# Refining a minibinder against an Actinomycetes DNA-binding protein

The starting design is a 92-residue minibinder that rests two helices against a DNA-binding protein from Actinomycetes. The target sequence shown may be just one domain of that protein. All structures and binding outcomes here come from computation, and none has been measured.

Target: MADSELIQQVAATTGLSPAEAARVVDDVLAFYGETVEEFVRRRHGQMQTYGARNAEIFATLAAEIRQRRVAAPELSERQLRRMIYG

Starting design: SSRREVIRESFVKFFLLMRRNPRMSREKLRRILLAYVYVLNELLGLAPSVEEVAEELSDMGDREEIKRLGVRILRENGVDPDEVLREVERRA

Predicted complex (target, then binder):
Amino acid sequence: MADSELIQQVAATTGLSPAEAARVVDDVLAFYGETVEEFVRRRHGQMQTYGARNAEIFATLAAEIRQRRVAAPELSERQLRRMIYG
Amino acid sequence: SSRREVIRESFVKFFLLMRRNPRMSREKLRRILLAYVYVLNELLGLAPSVEEVAEELSDMGDREEIKRLGVRILRENGVDPDEVLREVERRA
């Protein structure tokens, strides 16, 4: 259960039951649904279509991932290449 | 999904819940709104903070004040509340 700690924190903070907290968590995660890998591949493809150079693309991706907070660790260019190219 | 899309869709769900549950207590609605704010802050960052929202909610006396707080949060995060409320009406 990857989200059990978040659910417990929500319930404790809000006073909702665990079941109610889980519904809110599930709602937000369903909309958050694009994994970091999926996001990276989509954005890379878009920026290549716009003609951006790879160095610019990787810098932009790292910044966008930091803003999503789910990818809290800073990602290097090597890690991004692995996500895109395998 | 972009940060704004996640915020927008989360608040569509919250306002639908309010619309579809007219008998739900103010206290339950306050707790649910705070839960959305908490989760969005943990995943994406959100203005205002969870603590600020909790303080504002503690003083609110009716459902319309809670709705107005949700609308303000959308604006502060760059999401058009009129688009959200129109979508709620469409789905209601």

The binder's helix 2 makes most of the contacts. Its I32, A35, Y36, Y38, V39, L40 and L43 lie along a largely hydrophobic target surface that includes L6, V10, L16, V24, V25, V28 and L29. Beside them, binder K28 forms a salt bridge with target E20. Helix 1 of the binder brings V6, E9 and K13 against the target's F31.

Each variant is built from and compared with the baseline, the best design up to that point.

## Helix 2 over the target's V24 and L16

The replacement A35W is predicted to be very harmful. The binder's alanine sits against target V24, and with tryptophan the model cannot place the binder reliably. The likely reason is space: a methyl group fits where the two proteins come close, while an indole ring would force them apart.

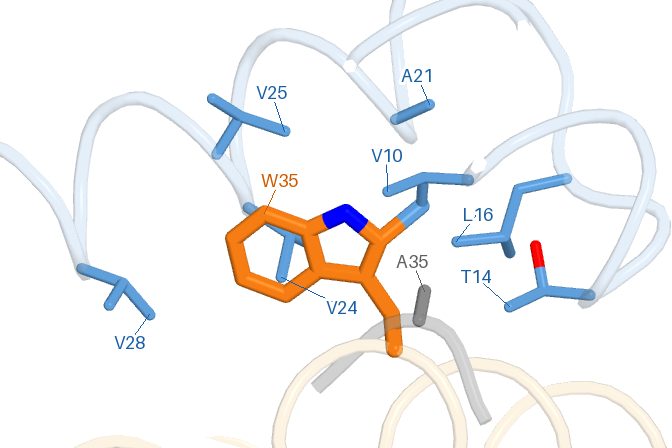
A35W near target V10, L16, V24 and V28, with the old side chain in gray, the new one in orange and target residues in blue. Each close-up shows one of several predicted models, with close polar atoms joined by dashes; a bond that most other predictions lack is treated as absent in the text.

I32L is predicted to be harmless. Isoleucine and leucine both lean on target L16. They have the same size and differ in where they branch, a detail this contact appears to tolerate. A tie does not displace the baseline, so I32 stays.

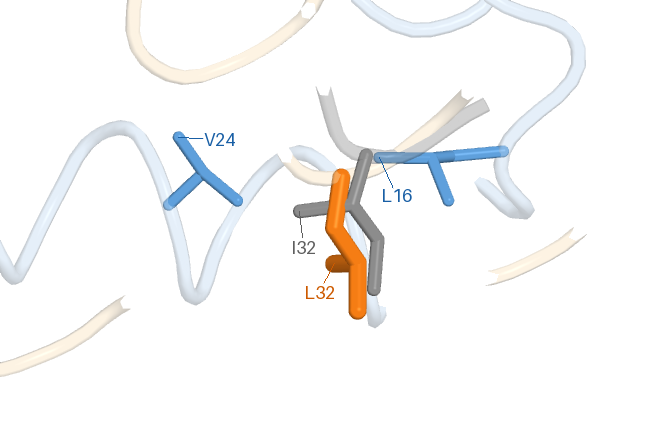
I32L beside target L16 and V24.

## The end of helix 2

For L44I, the prediction is neutral. Binder position 44 lies in the loop just past helix 2, and either side chain offers a nonpolar surface to the ring of target Y32.

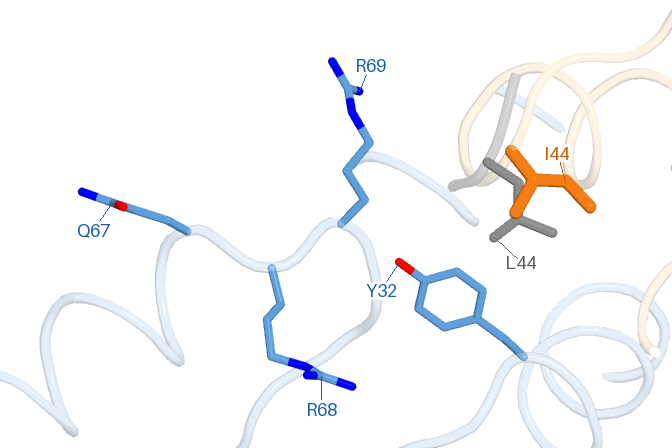
L44I with target Y32, Q67, R68 and R69.

L44M is also predicted to be harmless. The flexible methionine only grazes target Y32, where leucine rests against it. Since the looser contact has no evident cost, a close fit here seems to matter little.

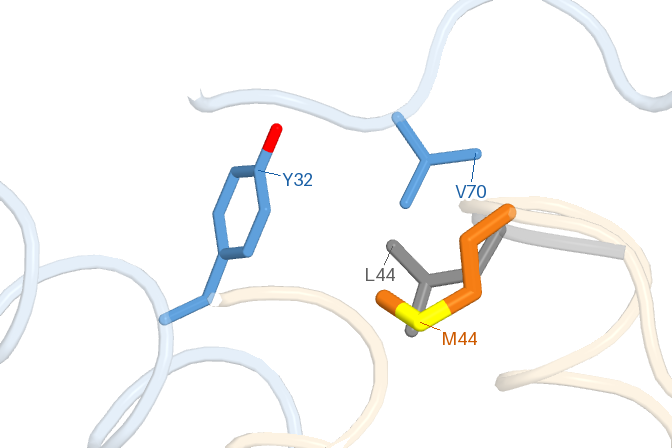
L44M near target Y32 and V70, with the old binder laid onto the new pose.

Reversing a charge with E42K is predicted to make no real difference. The binder's glutamate lies against target L6, whereas lysine just brushes target L6 and Q9, and binder L43 loses touch with target L29. Neither glutamate nor lysine has a salt bridge here, which may explain the indifference to charge. The baseline is still the starting design.

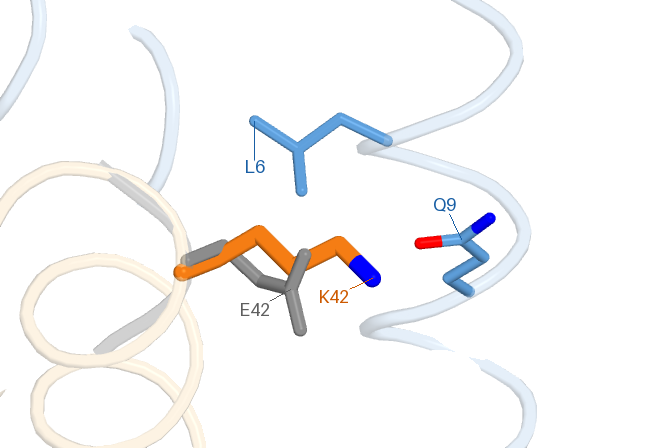
E42K beside target L6 and Q9, with the old binder laid onto the new pose.

## Helix 1 at F31 and helix 2 near V10

E9A is predicted to be helpful. Alanine keeps the contact that the binder's glutamate makes with target F31. Elsewhere, binder S2 gains a hydrogen bond to target R68, while binder K13 comes near the like-charged target R23.

The contact with the ring evidently needs no long side chain. The gain may come from removing a negative charge beside a stretch of the target that carries the acidic D27 and E34. Alanine also favors helices in general. This variant becomes the baseline.

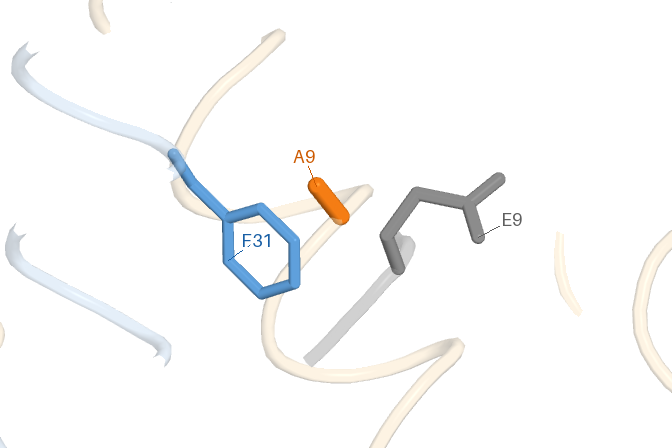
E9A next to target F31.

Together, S10P and Y38I are predicted to be harmless. In the binder's helix 1, serine skims target V28 and F31, while proline settles against V28. In helix 2, tyrosine spans target L6, Q9, V10 and T13 and hydrogen-bonds to Q9, but isoleucine reaches only V10 and T13. Binder Y36 gains contact with target D27, and binder S2 and V6 lose their contacts with target T35, along with the bond from S2 to target R68.

The tyrosine's hydrogen bond looks dispensable, although one replacement could be masking the effect of the other. Neither is kept.

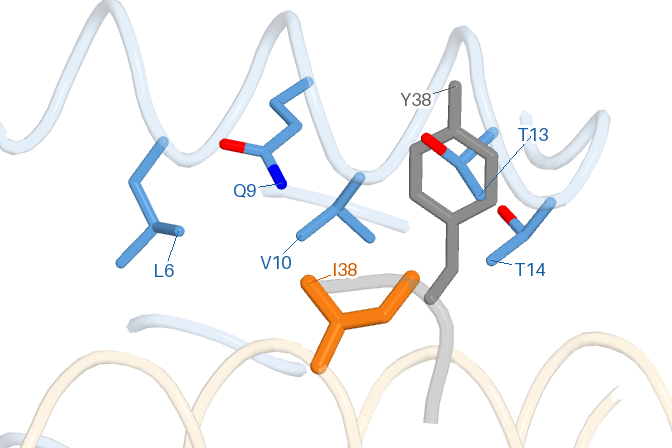
Y38I among target L6, Q9, V10, T13 and T14.

## The aliphatic patch from L16 to V28

The prediction for I32V is neutral. Valine is one carbon smaller than isoleucine yet still reaches target L16, which binder K28 now touches too. Binder V6 loses target T35. With leucine also tolerated, position 32 seems to accept a range of branched hydrophobic side chains, and I32 remains.

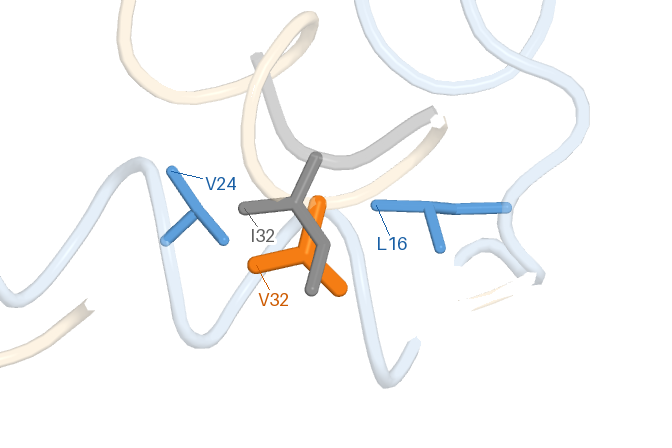
I32V beside target L16 and V24.

The pair V39T and M60A is predicted to be helpful. Threonine has nearly the shape of valine, with a hydroxyl in place of one methyl, and keeps the contacts with target V25 and V28. Binder position 60 is in a loop and makes no consistent contact with the target as either residue. Binder S1 regains a hydrogen bond to the backbone of target F31, while S2 and V6 let go of target T35 and S2 loses its bond to target R68.

These contacts do not explain the gain, and it cannot be assigned to either replacement alone. Both join E9A in the new baseline.

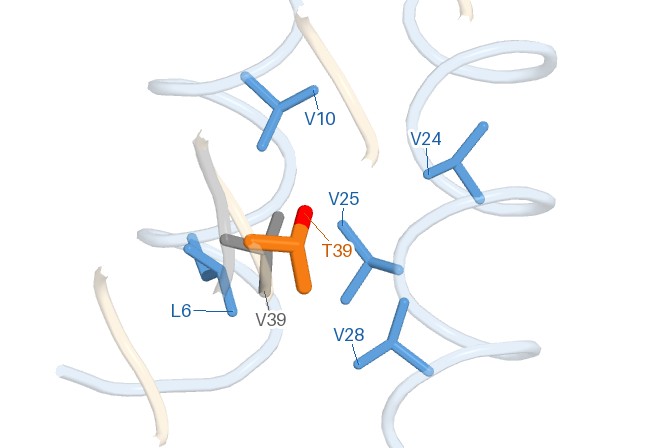
V39T with target L6, V10, V24, V25 and V28.

## The flanks of the binder's helices

Combining S10T with E27R is predicted to be harmless. At binder position 10, threonine skims target V28 and F31 just as serine does. Binder position 27 stays clear of the target with either charge. Binder R31 adds a hydrogen bond to the backbone of target T14, and binder Y36 adds contact with target D27, but these bring no evident benefit and the baseline stands.

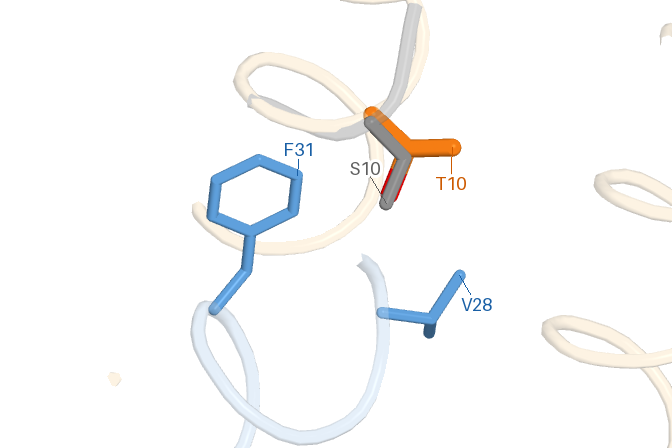
S10T near target V28 and F31.

R31H with L43K is predicted to be harmful. The binder's arginine runs along target T14, G15 and L16 and hydrogen-bonds to the backbone of G15. The shorter histidine keeps T14 and L16 and bonds to the backbone of T14 instead. At binder position 43, leucine touches target V28, L29 and Y32, while lysine loses V28.

Placing a charge among these nonpolar side chains is a plausible cost, but the arginine's lost reach could also contribute. The pair is dropped.

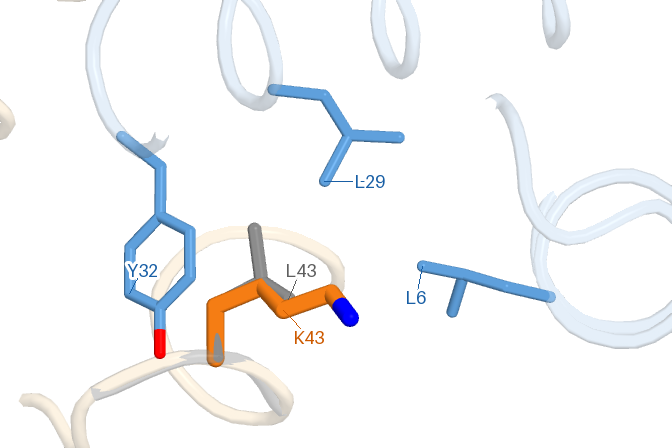
L43K with target L6, L29 and Y32, with the old binder laid onto the new pose.

## The hydrophobic face of helix 2 and its neighbors

A35G is predicted to be harmful. Alanine's firm contact with target V24 gives way to faint ones with target V10, T14, L16 and V24. Binder I32 also loses target L16, though binder K28 gains contact with target E20. Glycine probably leaves a small gap and makes the helix more flexible. Given the tryptophan result, the site appears to suit a side chain that is small but present.

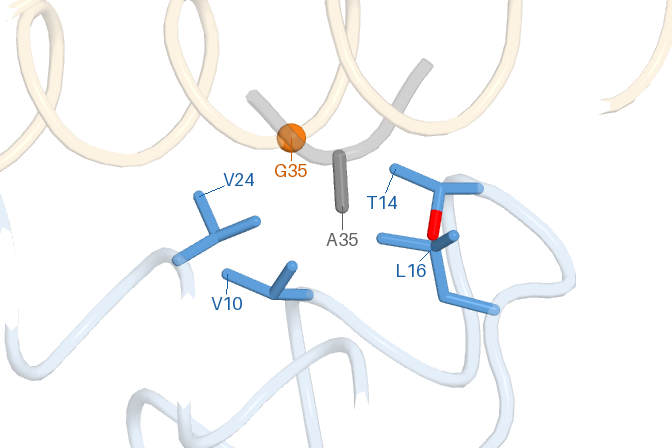
A35G among target V10, T14, L16 and V24.

A harmful effect is predicted for L43F. Phenylalanine keeps leucine's contacts with target V28, L29 and Y32 and extends to target L6. Binder K28 gains contact with target E20, but binder S1 loses its bond to the backbone of target F31. The rigid ring may fit this spot less well and shift the binder, a reminder that touching more residues need not improve a design. L43 stays.

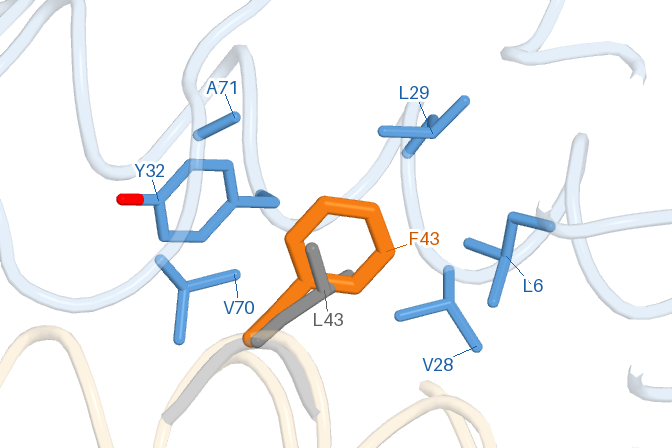
L43F with target L6, V28, L29 and Y32, with the old binder laid onto the new pose.

Made together, V6L and E42D are predicted to be harmful. The binder's valine touches target F31 and Y32, and leucine adds target V28. Aspartate keeps glutamate's contact with target L6. Meanwhile, binder S1 loses its bond to target F31 and binder L44 parts from target Y32.

The longer leucine might crowd that corner, and aspartate is a poorer helix former than glutamate. Either could be responsible, and neither is kept.

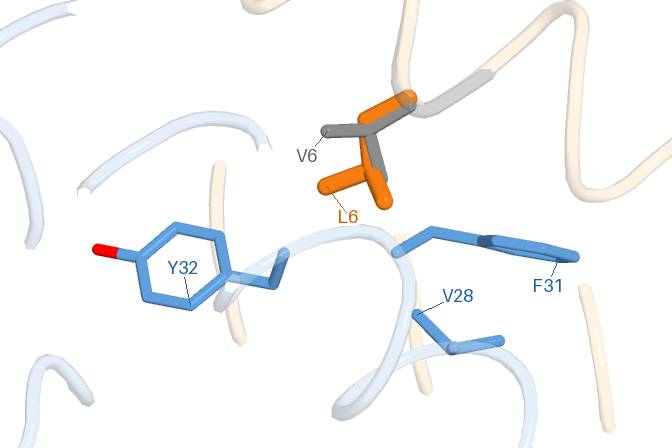
V6L with target V28, F31 and Y32.

A35Y is predicted to be very harmful. Where the binder's alanine meets target V24, tyrosine leaves the model with no dependable arrangement of the complex. As with tryptophan, the ring is probably too large for the space.

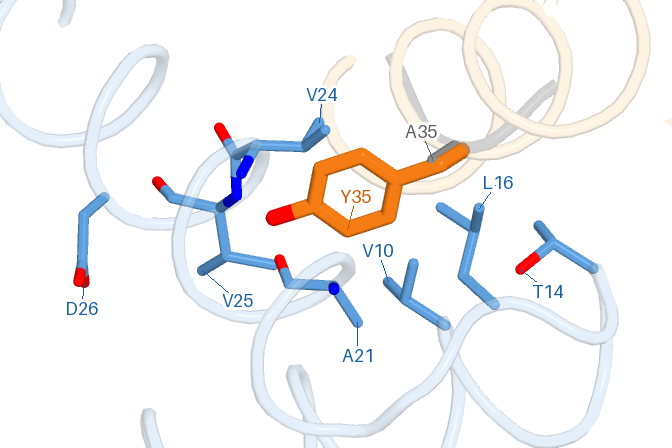
A35Y near target V10, L16, V24 and V25, with the variant laid onto the earlier design's pose.

The prediction for A35Q with L40A is severely harmful too. In the baseline, binder A35 contacts target V24 and binder L40 contacts target V28, but the variant cannot be docked with any certainty. Glutamine puts a longer, polar group into a tight nonpolar site, while alanine at position 40 removes hydrophobic bulk. The result fits the size limit inferred for position 35, though it does not separate the two effects.

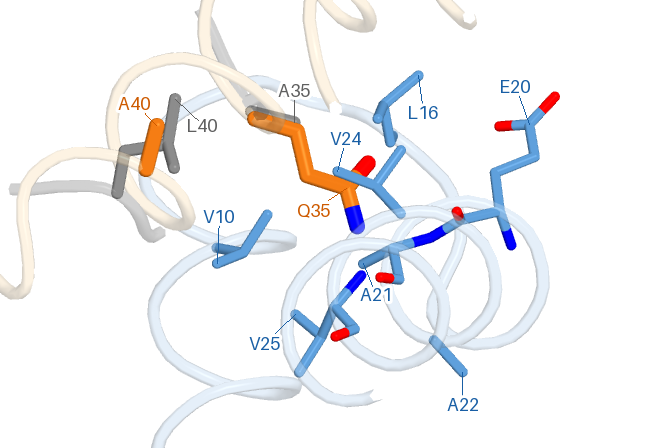
The A35Q and L40A variant near target V10, L16, V24 and V25, laid onto the earlier design's pose.

## Around the target's D27, L16 and L6

A9R plus Y36R is predicted to be harmful. Arginine at binder position 9 keeps the contact with target F31 and adds a salt bridge to target E34. At binder position 36, tyrosine covers target V24 and V28 and hydrogen-bonds to target D27. Arginine there keeps V24 and forms a salt bridge with D27, but gives up V28. Binder K13 also loses target F31.

Salt bridges exposed to water often yield little, and these may not repay the lost nonpolar contact. The cost could come from either position, and A9 and Y36 both stay.

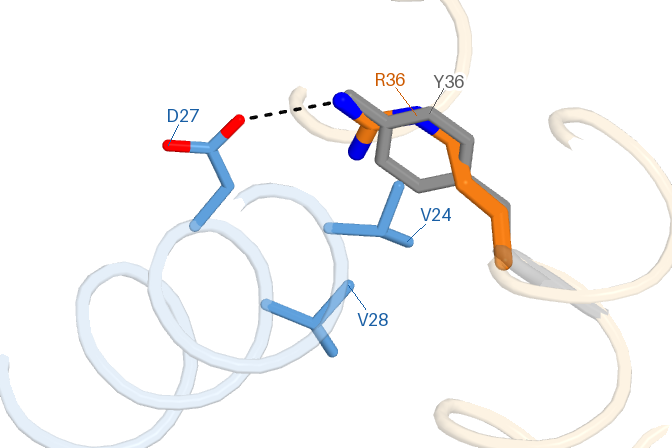
Y36R with target V24, D27 and V28, with the old binder laid onto the new pose.

I32T combined with E42L is predicted to be very harmful. Isoleucine's solid contact with target L16 becomes threonine's light touch on target L16 and V24. Leucine at binder position 42 only brushes target L6, Q9 and M83, where glutamate lies against L6. Binder Y38 loses target L6 and binder S1 loses its bond to target F31, while binder K28 and A35 gain target E20 and T14, respectively.

Valine is tolerated at position 32 and has threonine's shape, so the added polarity is a reasonable suspect. E42L is not tested alone, however, and may account for some or all of the loss.

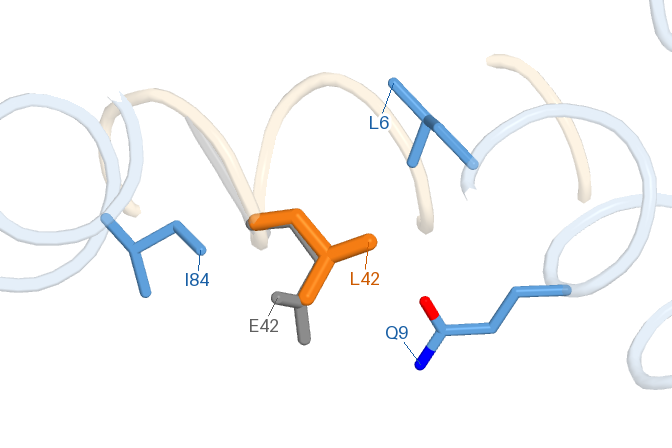
E42L near target L6, Q9 and I84, with the old binder laid onto the new pose.

## The resulting design

The best design carries E9A, V39T and M60A. It is predicted to bind far better than the starting design, and its interface is modelled with confidence.

Final sequence: SSRREVIRASFVKFFLLMRRNPRMSREKLRRILLAYVYTLNELLGLAPSVEEVAEELSDAGDREEIKRLGVRILRENGVDPDEVLREVERRA

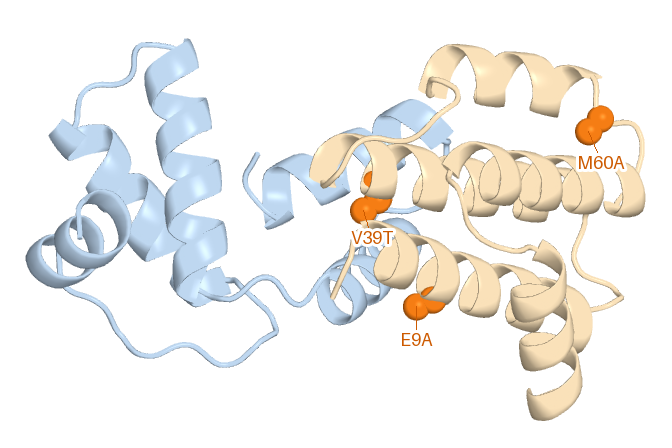
The whole final complex, with the target in pale blue, the binder in pale orange and the side chains that differ from the start as orange spheres.

## What this target wants from a binder

The predictions favor a helix fitted closely to the target's hydrophobic surface around L16, V24, V25, V28 and L29. The clearest preference is for alanine at binder position 35, facing target V24. Aromatic rings there are very harmful in the predictions, and glycine is harmful too.

Around it, the predictions favor a branched hydrophobic residue at binder position 32 against target L16, and leucine over phenylalanine at 43. The best design also keeps Y36, T39 and L40 over target V28, Y38 over target V10, and R31 along the target's loop at G15, though none of these is tested alone. On helix 1, alanine is preferred to glutamate at position 9, beside target F31. There is more latitude at binder position 44, which accepts isoleucine or methionine, and at 42, which accepts lysine.

The predictions argue most firmly against added bulk at position 35. Less certainly, since the evidence comes from paired replacements, they discourage polar or charged residues at binder positions 32 and 43, and trading nonpolar contact for salt bridges.